Researcher: The target is the bacterial ribonuclease VapC: MVFVDTSAFLARYLRNDQFHGAALTIWRGLERSEARLYTSNFVLDETLTLLGRRANYAFAAERGAAIYASQALRILRPDEADERVALELFAKYADQRVSFTDAVSFALMRRHRLERAFSFDRHFAHAGFAVVDN

The starting nanobody, numbered sequentially along its chain, is: QVQLQESGGGLVQPGGSLRLSCAASGFTSVIGFLSWVRQAPGEGREWVSSIWISDGSTYYADSVKGRFTIARDNVKNTLYLLMDSLKSDDTAVYYCAKSRRFPGTISAIDYWGQGTQVTVSS

The two are predicted to dock like this:
């Protein structure tokens, strides 16, 4: 079970991303192992907005449709209690410049017992999750 | 396979400086932490410092903050620990380490080097 973060999506879909090659390798490995993949609507909001700005909005819309149609990726949605936990985590990690989207991801990962994250950002590993590598 | 090999240890007087090196090979990932961990005689292993591979963000134990500097040469794939203002309590075997999690506990470390001895004695 792996939680997929914004940086993993961006690196996959943006050819000029510094992590593009590493992302393709990791994505292929996850597909071969038939890993159960999770993300959140907060991550997808961030992802699609950044794809639109860095590539174009037609491309972002096309990728969004594919992500929402995917049977291999489950989209978690925080409830009010998850959001309150996320605010606590946001305050806890304020000195590390952890985004609120990351804090929501941490709250969802705790509740769903997800220990592994696909992310190129240090924040998941620093928070104690194991980052996926090759 | 990941291999980590330390060098640069030795005998120094208190207040002196040393630079430790760790040659890293078998790296297939651009993510994770590289770390220094030390073990004083008769003690458990103590985390010293970490660097996040991809963006170079650094972390230090309070006992070494302001005195030690972790750095990485991405081209040579070499991790350094620059140790200044050395004290007798810095005497230990220093290990290079790699992990997928922040090494807040030693069990979080996935790969270890062989270690290099640092002795601070007058």
């Amino acid at each position: 079970m792996v939680f997929v973060d914004t940086s993993a999506f961006l690196a996959r879909y943006l050819r000029n991303d510094q992590f593009h090659g590493a992302a393709l390798t990791i994505w292929r490995g996850l597909e071969r192992s038939e890993a159960r993949l999770y993300t959140s609507n907060f991550v997808l909001d961030e992802t699609l907005t950044l794809l639109g700005r860095r590539a174009n909005y037609a491309f972002a819309a096309e990728r969004g449709a594919a992500i929402y149609a995917s049977q291999a990726l489950r989209i978690l949605r925080p409830d009010e209690a998850d959001e309150r936990v996320a605010l606590e985590l946001f305050a806890k990690y304020a000195d590390q410049r952890v985004s609120f989207t990351d804090a929501v991801s941490f709250a969802l990962m705790r509740r769903h017992r997800l220990e592994r994250a696909f992310s190129f950002d240090r924040h998941f590993a620093h928070a104690g999750f194991a980052v996926v590598d090759n | 396979q990941v291999q980590l090999q330390e060098s640069g240890g030795g005998l120094v007087q208190p207040g002196g400086s040393l630079r430790l090196s760790c040659a890293a090979s078998g790296f297939t990932s651009v993510i994770g932490f590289l770390s220094w961990v030390r073990q004083a005689p008769g003690e458990g292993r103590e985390w010293v410092s970490s660097i996040w591979i991809s963006d170079g963000s650094t972390y230090y134990a309070d006992s070494v903050k302001g005195r030690f500097t972790i750095a990485r040469d991405n081209v040579k794939n070499t991790l350094y620990l620059l140790m200044d203002s050395l004290k007798s309590d810095d005497t230990a075997v220093y290990y290079c380490a790699k992990s997928r999690r922040f090494p807040g506990t030693i069990s979080a470390i996935d790969y270890w080097g062989q270690g290099t001895q640092v002795t601070v004695s007058s």

Modeller: Every structure and outcome here is a computational prediction, not an assay result.

Researcher: Imagine a variant differing only by D55Q, R101V and F102T. How does its affinity compare?

Modeller: Predicted affinity is far lower, so the start remains the incumbent. The binder gives up two salt bridges, Asp55 to target Arg122 and Arg101 to target Glu115, plus the Phe102 ring against target His126. No reliable pose emerges, and the mutations' effects cannot be separated.

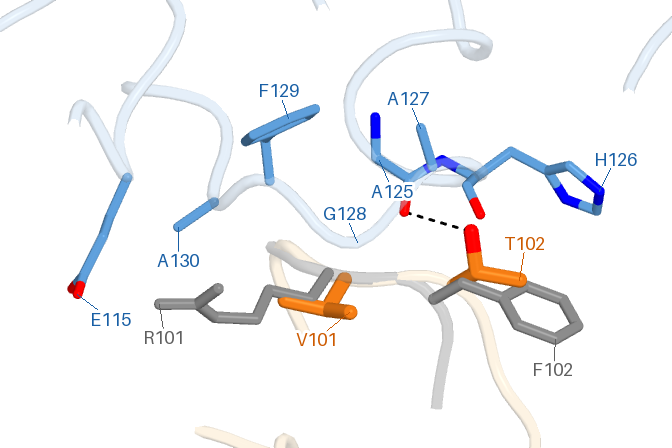
R101V and F102T near target Glu115 and His126, with old side chains gray, new ones orange and target residues blue. Throughout, dashed lines are the polar contacts of just the one model drawn; the description keeps to bonds found in a majority of the models.

Researcher: Should I expect I31F, F33M and D55Y to boost binding?

Modeller: No, expect a steep decline. In the incumbent's CDR1, Ile31 rests against target Phe120, Val131 and Asp133, and Phe33 against target Ala125 and His126. Reshaping both while removing Asp55's charge may spoil the fit, though the variant's placement is uncertain.

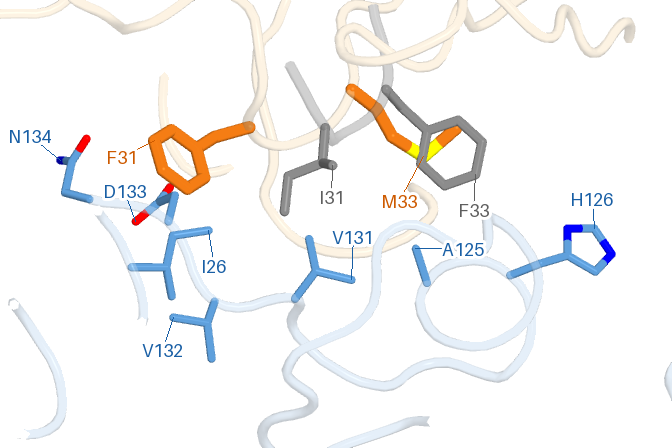
I31F and F33M near target Ala125, His126, Val131 and Asp133.

Researcher: Is it true that S29T, G32F and D55I leave binding unaffected?

Modeller: No, predicted binding drops sharply, with no dependable pose. Binder Ser29 lies against target Asp133, and Gly32 grazes target Val131, where a ring may not fit. The Asp55 salt bridge is again forfeited.

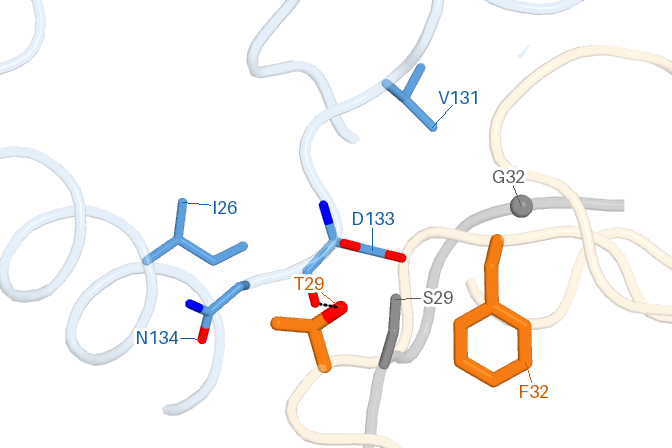
S29T and G32F near target Val131 and Asp133.

Researcher: How do T28N, I31Y and R100L affect the bound state?

Modeller: It is predicted to be destabilised. Binder Tyr31 adds hydrogen bonds to target Asp133 and the Val132 backbone, but Leu100 lacks arginine's contact with target Ala130, and binder Val30 leaves target Phe120. Binder Asn28 makes no lasting contact. The losses may outweigh the additions.

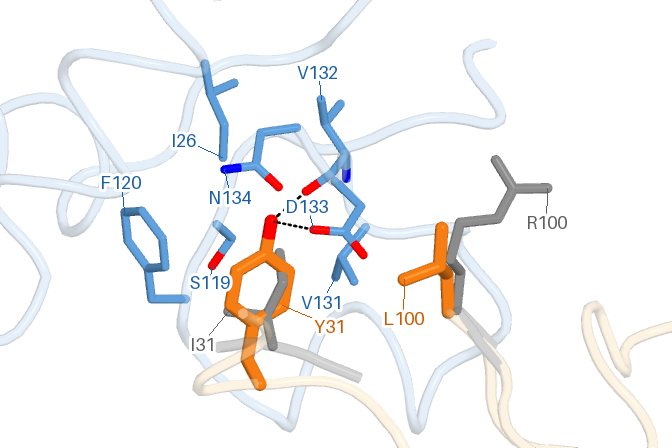
I31Y and R100L near target Phe120, Val131, Val132 and Asp133.

Researcher: Is S57V a gain or a loss for binding?

Modeller: A predicted gain, and it becomes the incumbent. In CDR2, Ser57 both touches and hydrogen-bonds to target Arg122; valine keeps only the packing. Its branched, nonpolar side chain probably suits the hydrocarbon stretch of arginine, while an exposed hydrogen bond may be worth little.

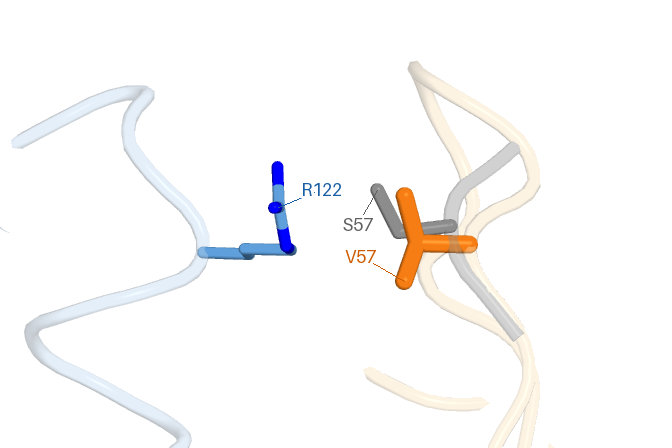
S57V beside target Arg122.

Researcher: Classify S54I, R100Y and S107D together: enhancing, neutral or detrimental?

Modeller: Enhancing for predicted affinity, and all three carry forward. Binder Ile54 reaches target Phe19 and Phe120, where serine meets only Phe19. Binder Tyr100 keeps the backbone hydrogen bond to target Val131 and, like binder Ser29, gains one to target Asp133, although binder Lys98 loses its salt bridge there. Position 107 makes no stable contact either way. Better aromatic coverage and the new hydrogen bonds may both help.

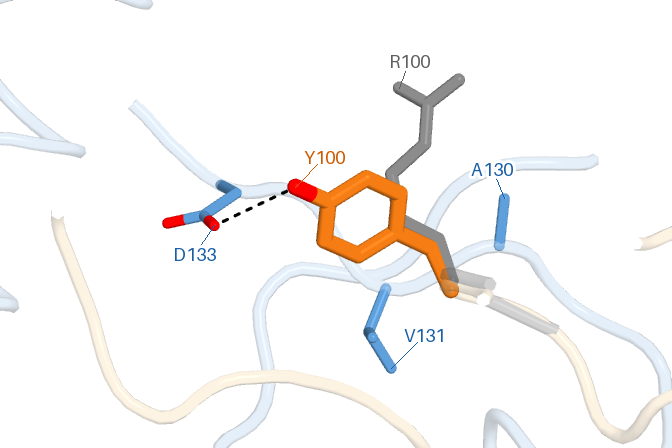
R100Y beside target Ala130, Val131 and Asp133.

Researcher: Suppose the incumbent changes only by I54L. How does affinity compare?

Modeller: It is predicted to be lower, so Ile54 stays. Leucine still meets target Phe19 and Phe120, and binder Tyr100 picks up target Ala130, but binder Val30 loses target Phe19. Isoleucine's branching may let the two loops share that ring better.

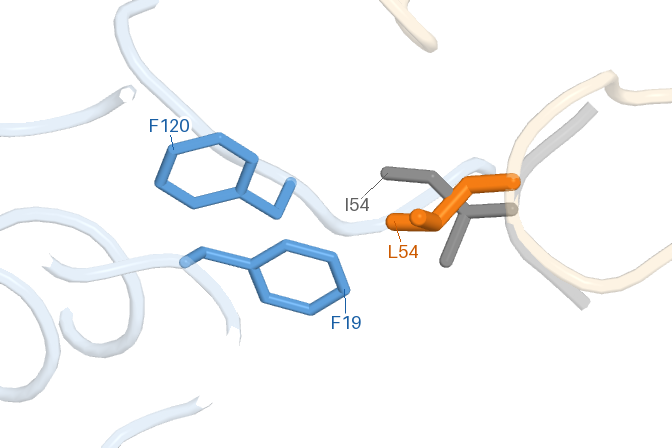
I54L beside target Phe19 and Phe120.

Researcher: Should I expect a boost from V30I, I54G and Y100R?

Modeller: No, expect a decline. Binder Ile30 touches target Phe19 as valine does, but Gly54 abandons target Phe19 and Phe120. The hydrogen bonds from binder positions 100 and 29 to target Asp133 also vanish. Either loss could be responsible.

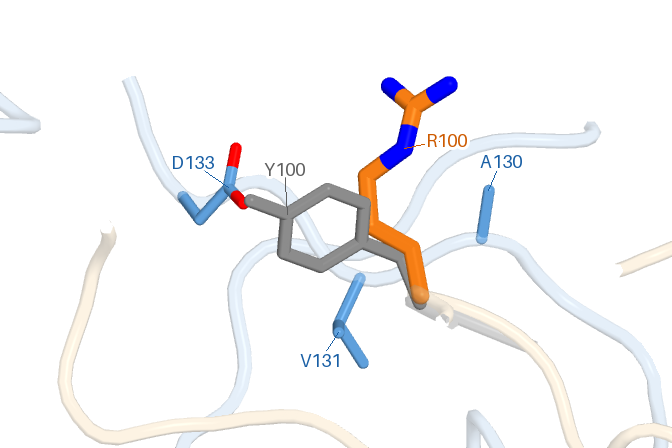
Y100R beside target Ala130, Val131 and Asp133.

Researcher: Do W52Y, I54S and V57S leave binding unaffected?

Modeller: No, computed binding falls a long way. Binder Tyr52 retains target Asp121, Arg122 and Ala125 but lacks tryptophan's reach to Val131. The serines at 54 and 57 trade packing for hydrogen bonds, to the target's Phe120 backbone and Arg122 respectively. Polar contacts seem a poor substitute for nonpolar bulk here.

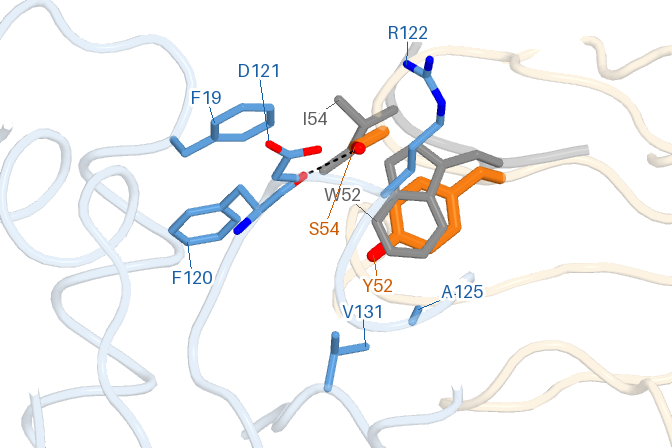
W52Y and I54S near target Phe19, Phe120, Arg122 and Val131.

Researcher: What do D55E, R101A and I109N do to the bound state?

Modeller: It is strongly destabilised in the prediction, leaving no trustworthy pose. Alanine cannot reproduce binder Arg101's salt bridge to target Glu115, and Glu55 keeps its charge but may be too long for target Arg122. Binder Ile109 has no regular target contact to lose.

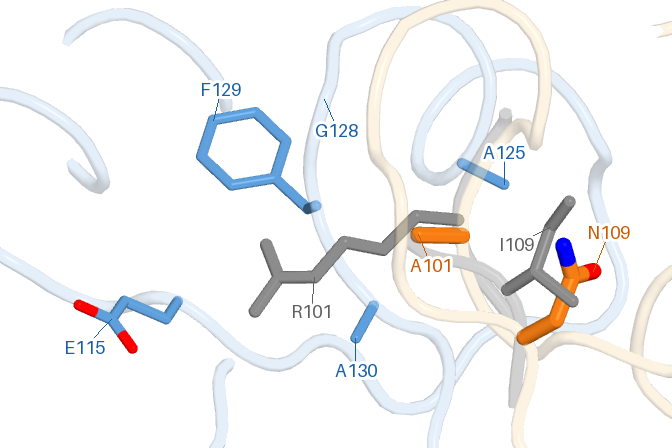
R101A and I109N, with target Glu115, Gly128 and Ala130.

Researcher: Is the variant with V30W, W52V and V57D a gain or a loss?

Modeller: A large predicted loss, with no settled pose. Binder Trp30 could crowd target Phe19, Val52 removes a ring spanning target Asp121 to Val131, and Asp57 puts a charge where valine lies against target Arg122. Any of these might contribute.

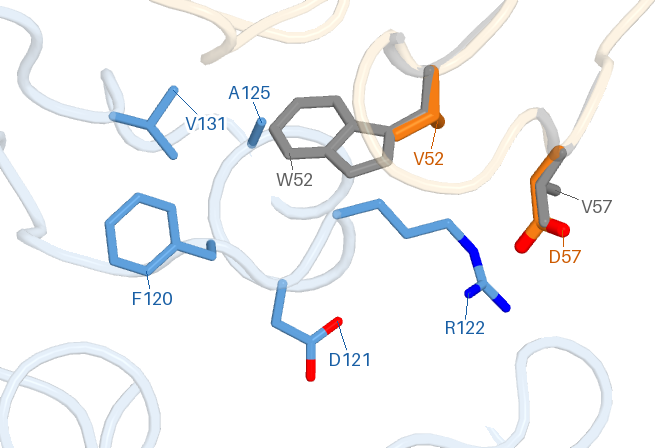
W52V and V57D laid onto the incumbent's pose, near target Asp121, Arg122 and Val131.

Researcher: How would you classify I54G, V57G and Y100R?

Modeller: Highly detrimental to predicted affinity. The glycines lose hold of target Phe19, Phe120 and Arg122 and may loosen CDR2, while binder Arg100 keeps only its backbone bond to target Val131. Binder Val30 gains target Phe120, apparently too little to compensate.

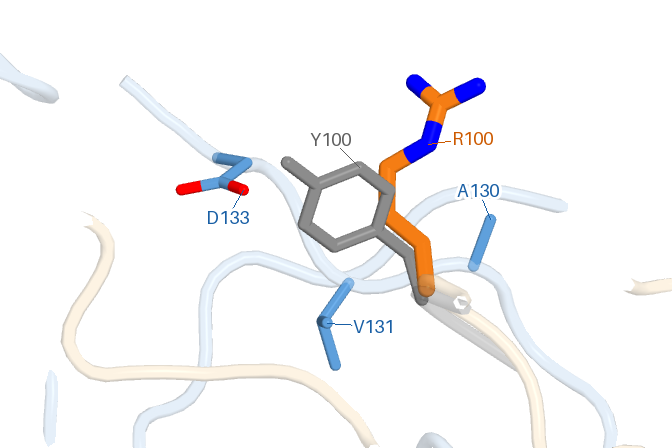
Y100R near target Ala130, Val131 and Asp133.

Researcher: Imagine the incumbent with V30I, T105V and I106S. How does affinity compare?

Modeller: Predicted affinity is far higher, making this the incumbent. Binder Ile30 stays on target Phe19, Val105 newly brushes target His126 and Gly128, and position 106 still makes no persistent contact. Binder Tyr59 also gains packing against target Gln96. These modest shifts do not explain so large a gain, and no mutation can be singled out.

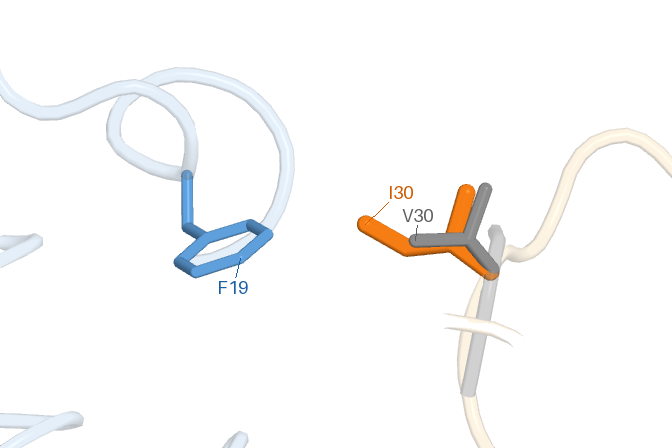
V30I beside target Phe19.

Researcher: Should I expect I31V, D55N and Y59W to strengthen binding?

Modeller: No, expect a severe decline. Binder Val31 loses target Phe120. Neutral Asn55 turns from target Arg122 to Phe19 and the Phe120 backbone, while Trp59 leans on target Arg122 and Ala125 without tyrosine's hydrogen bonds to Gln96 and Arg122. Neighbouring contacts rearrange too, plausibly because that arginine has lost its polar partners.

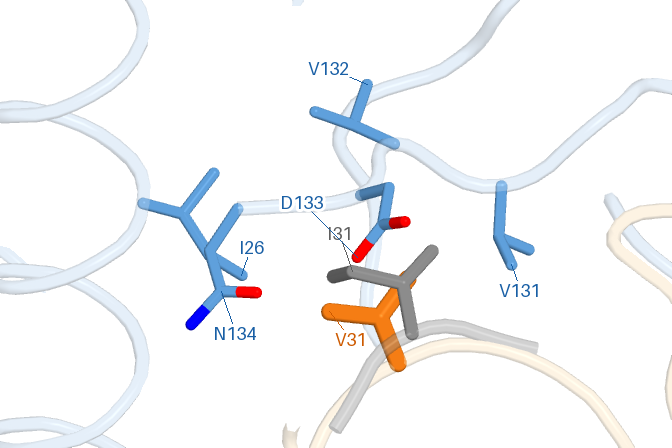
I31V near target Val131, Val132 and Asp133, with the old binder laid onto the new pose.

Researcher: Is it true that F33L leaves binding unchanged?

Modeller: No, modelled binding drops. Binder Phe33 covers target Ala125 and His126, whereas leucine only skims Ala125. Binder Asp55 also loses its salt bridge and Tyr59 its hold on target Gln96, suggesting that the ring helps position CDR2.

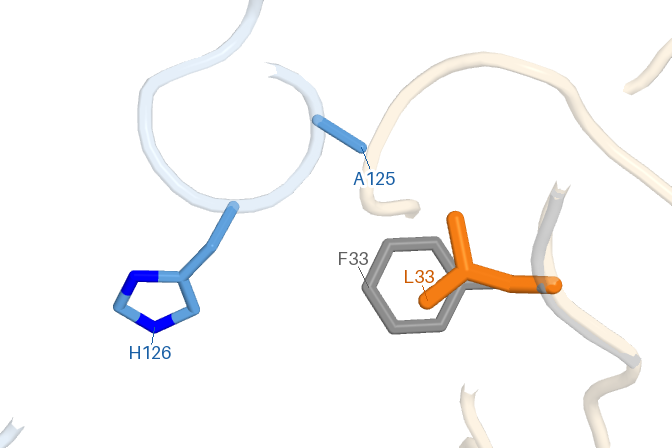
F33L beside target Ala125 and His126.

Researcher: How would you characterise the impact of D55L on the bound state?

Modeller: It is predicted to be greatly destabilised, with no credible pose. Leucine resembles aspartate in shape but cannot pair with target Arg122. As the only mutation, it strongly suggests that the salt bridge anchors the interface.

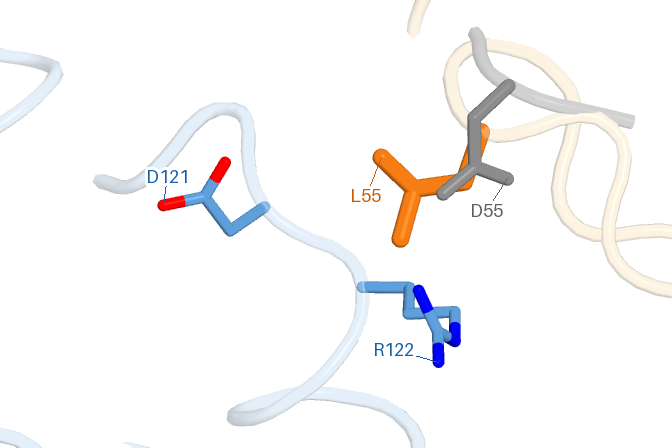
D55L laid onto the incumbent's pose, beside target Asp121 and Arg122.

Researcher: Which design is best overall?

Modeller: The one carrying V30I, S54I, S57V, R100Y, T105V, I106S and S107D, predicted to bind far better than the start: QVQLQESGGGLVQPGGSLRLSCAASGFTSIIGFLSWVRQAPGEGREWVSSIWIIDGVTYYADSVKGRFTIARDNVKNTLYLLMDSLKSDDTAVYYCAKSYRFPGVSDAIDYWGQGTQVTVSS

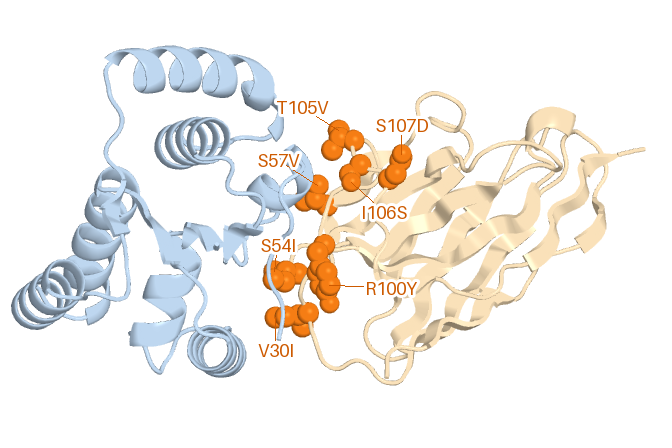
The final complex, with the target pale blue, the binder pale orange and side chains differing from the start as orange spheres.

Researcher: What does this target want from a binder?

Modeller: The predictions favor surrounding target Arg122 with the binder's Asp55 for charge, Tyr59 for hydrogen bonding, and Trp52 and Val57 for packing. They favor branched nonpolar side chains at binder positions 30, 31 and 54 over target Phe19 and Phe120, and binder Phe33's ring against target Ala125 and His126.

In the favored CDR3, Tyr100 bonds to target Val131 and Asp133, Arg101 pairs with target Glu115, and Phe102 meets target Ala125 and His126, although these positions change only alongside others.

Avoid replacing binder Asp55, since every variant that does so fares far worse. The predictions also disfavor glycine or serine at binder positions 54 and 57, and even the conservative-looking leucine at 33 or 54.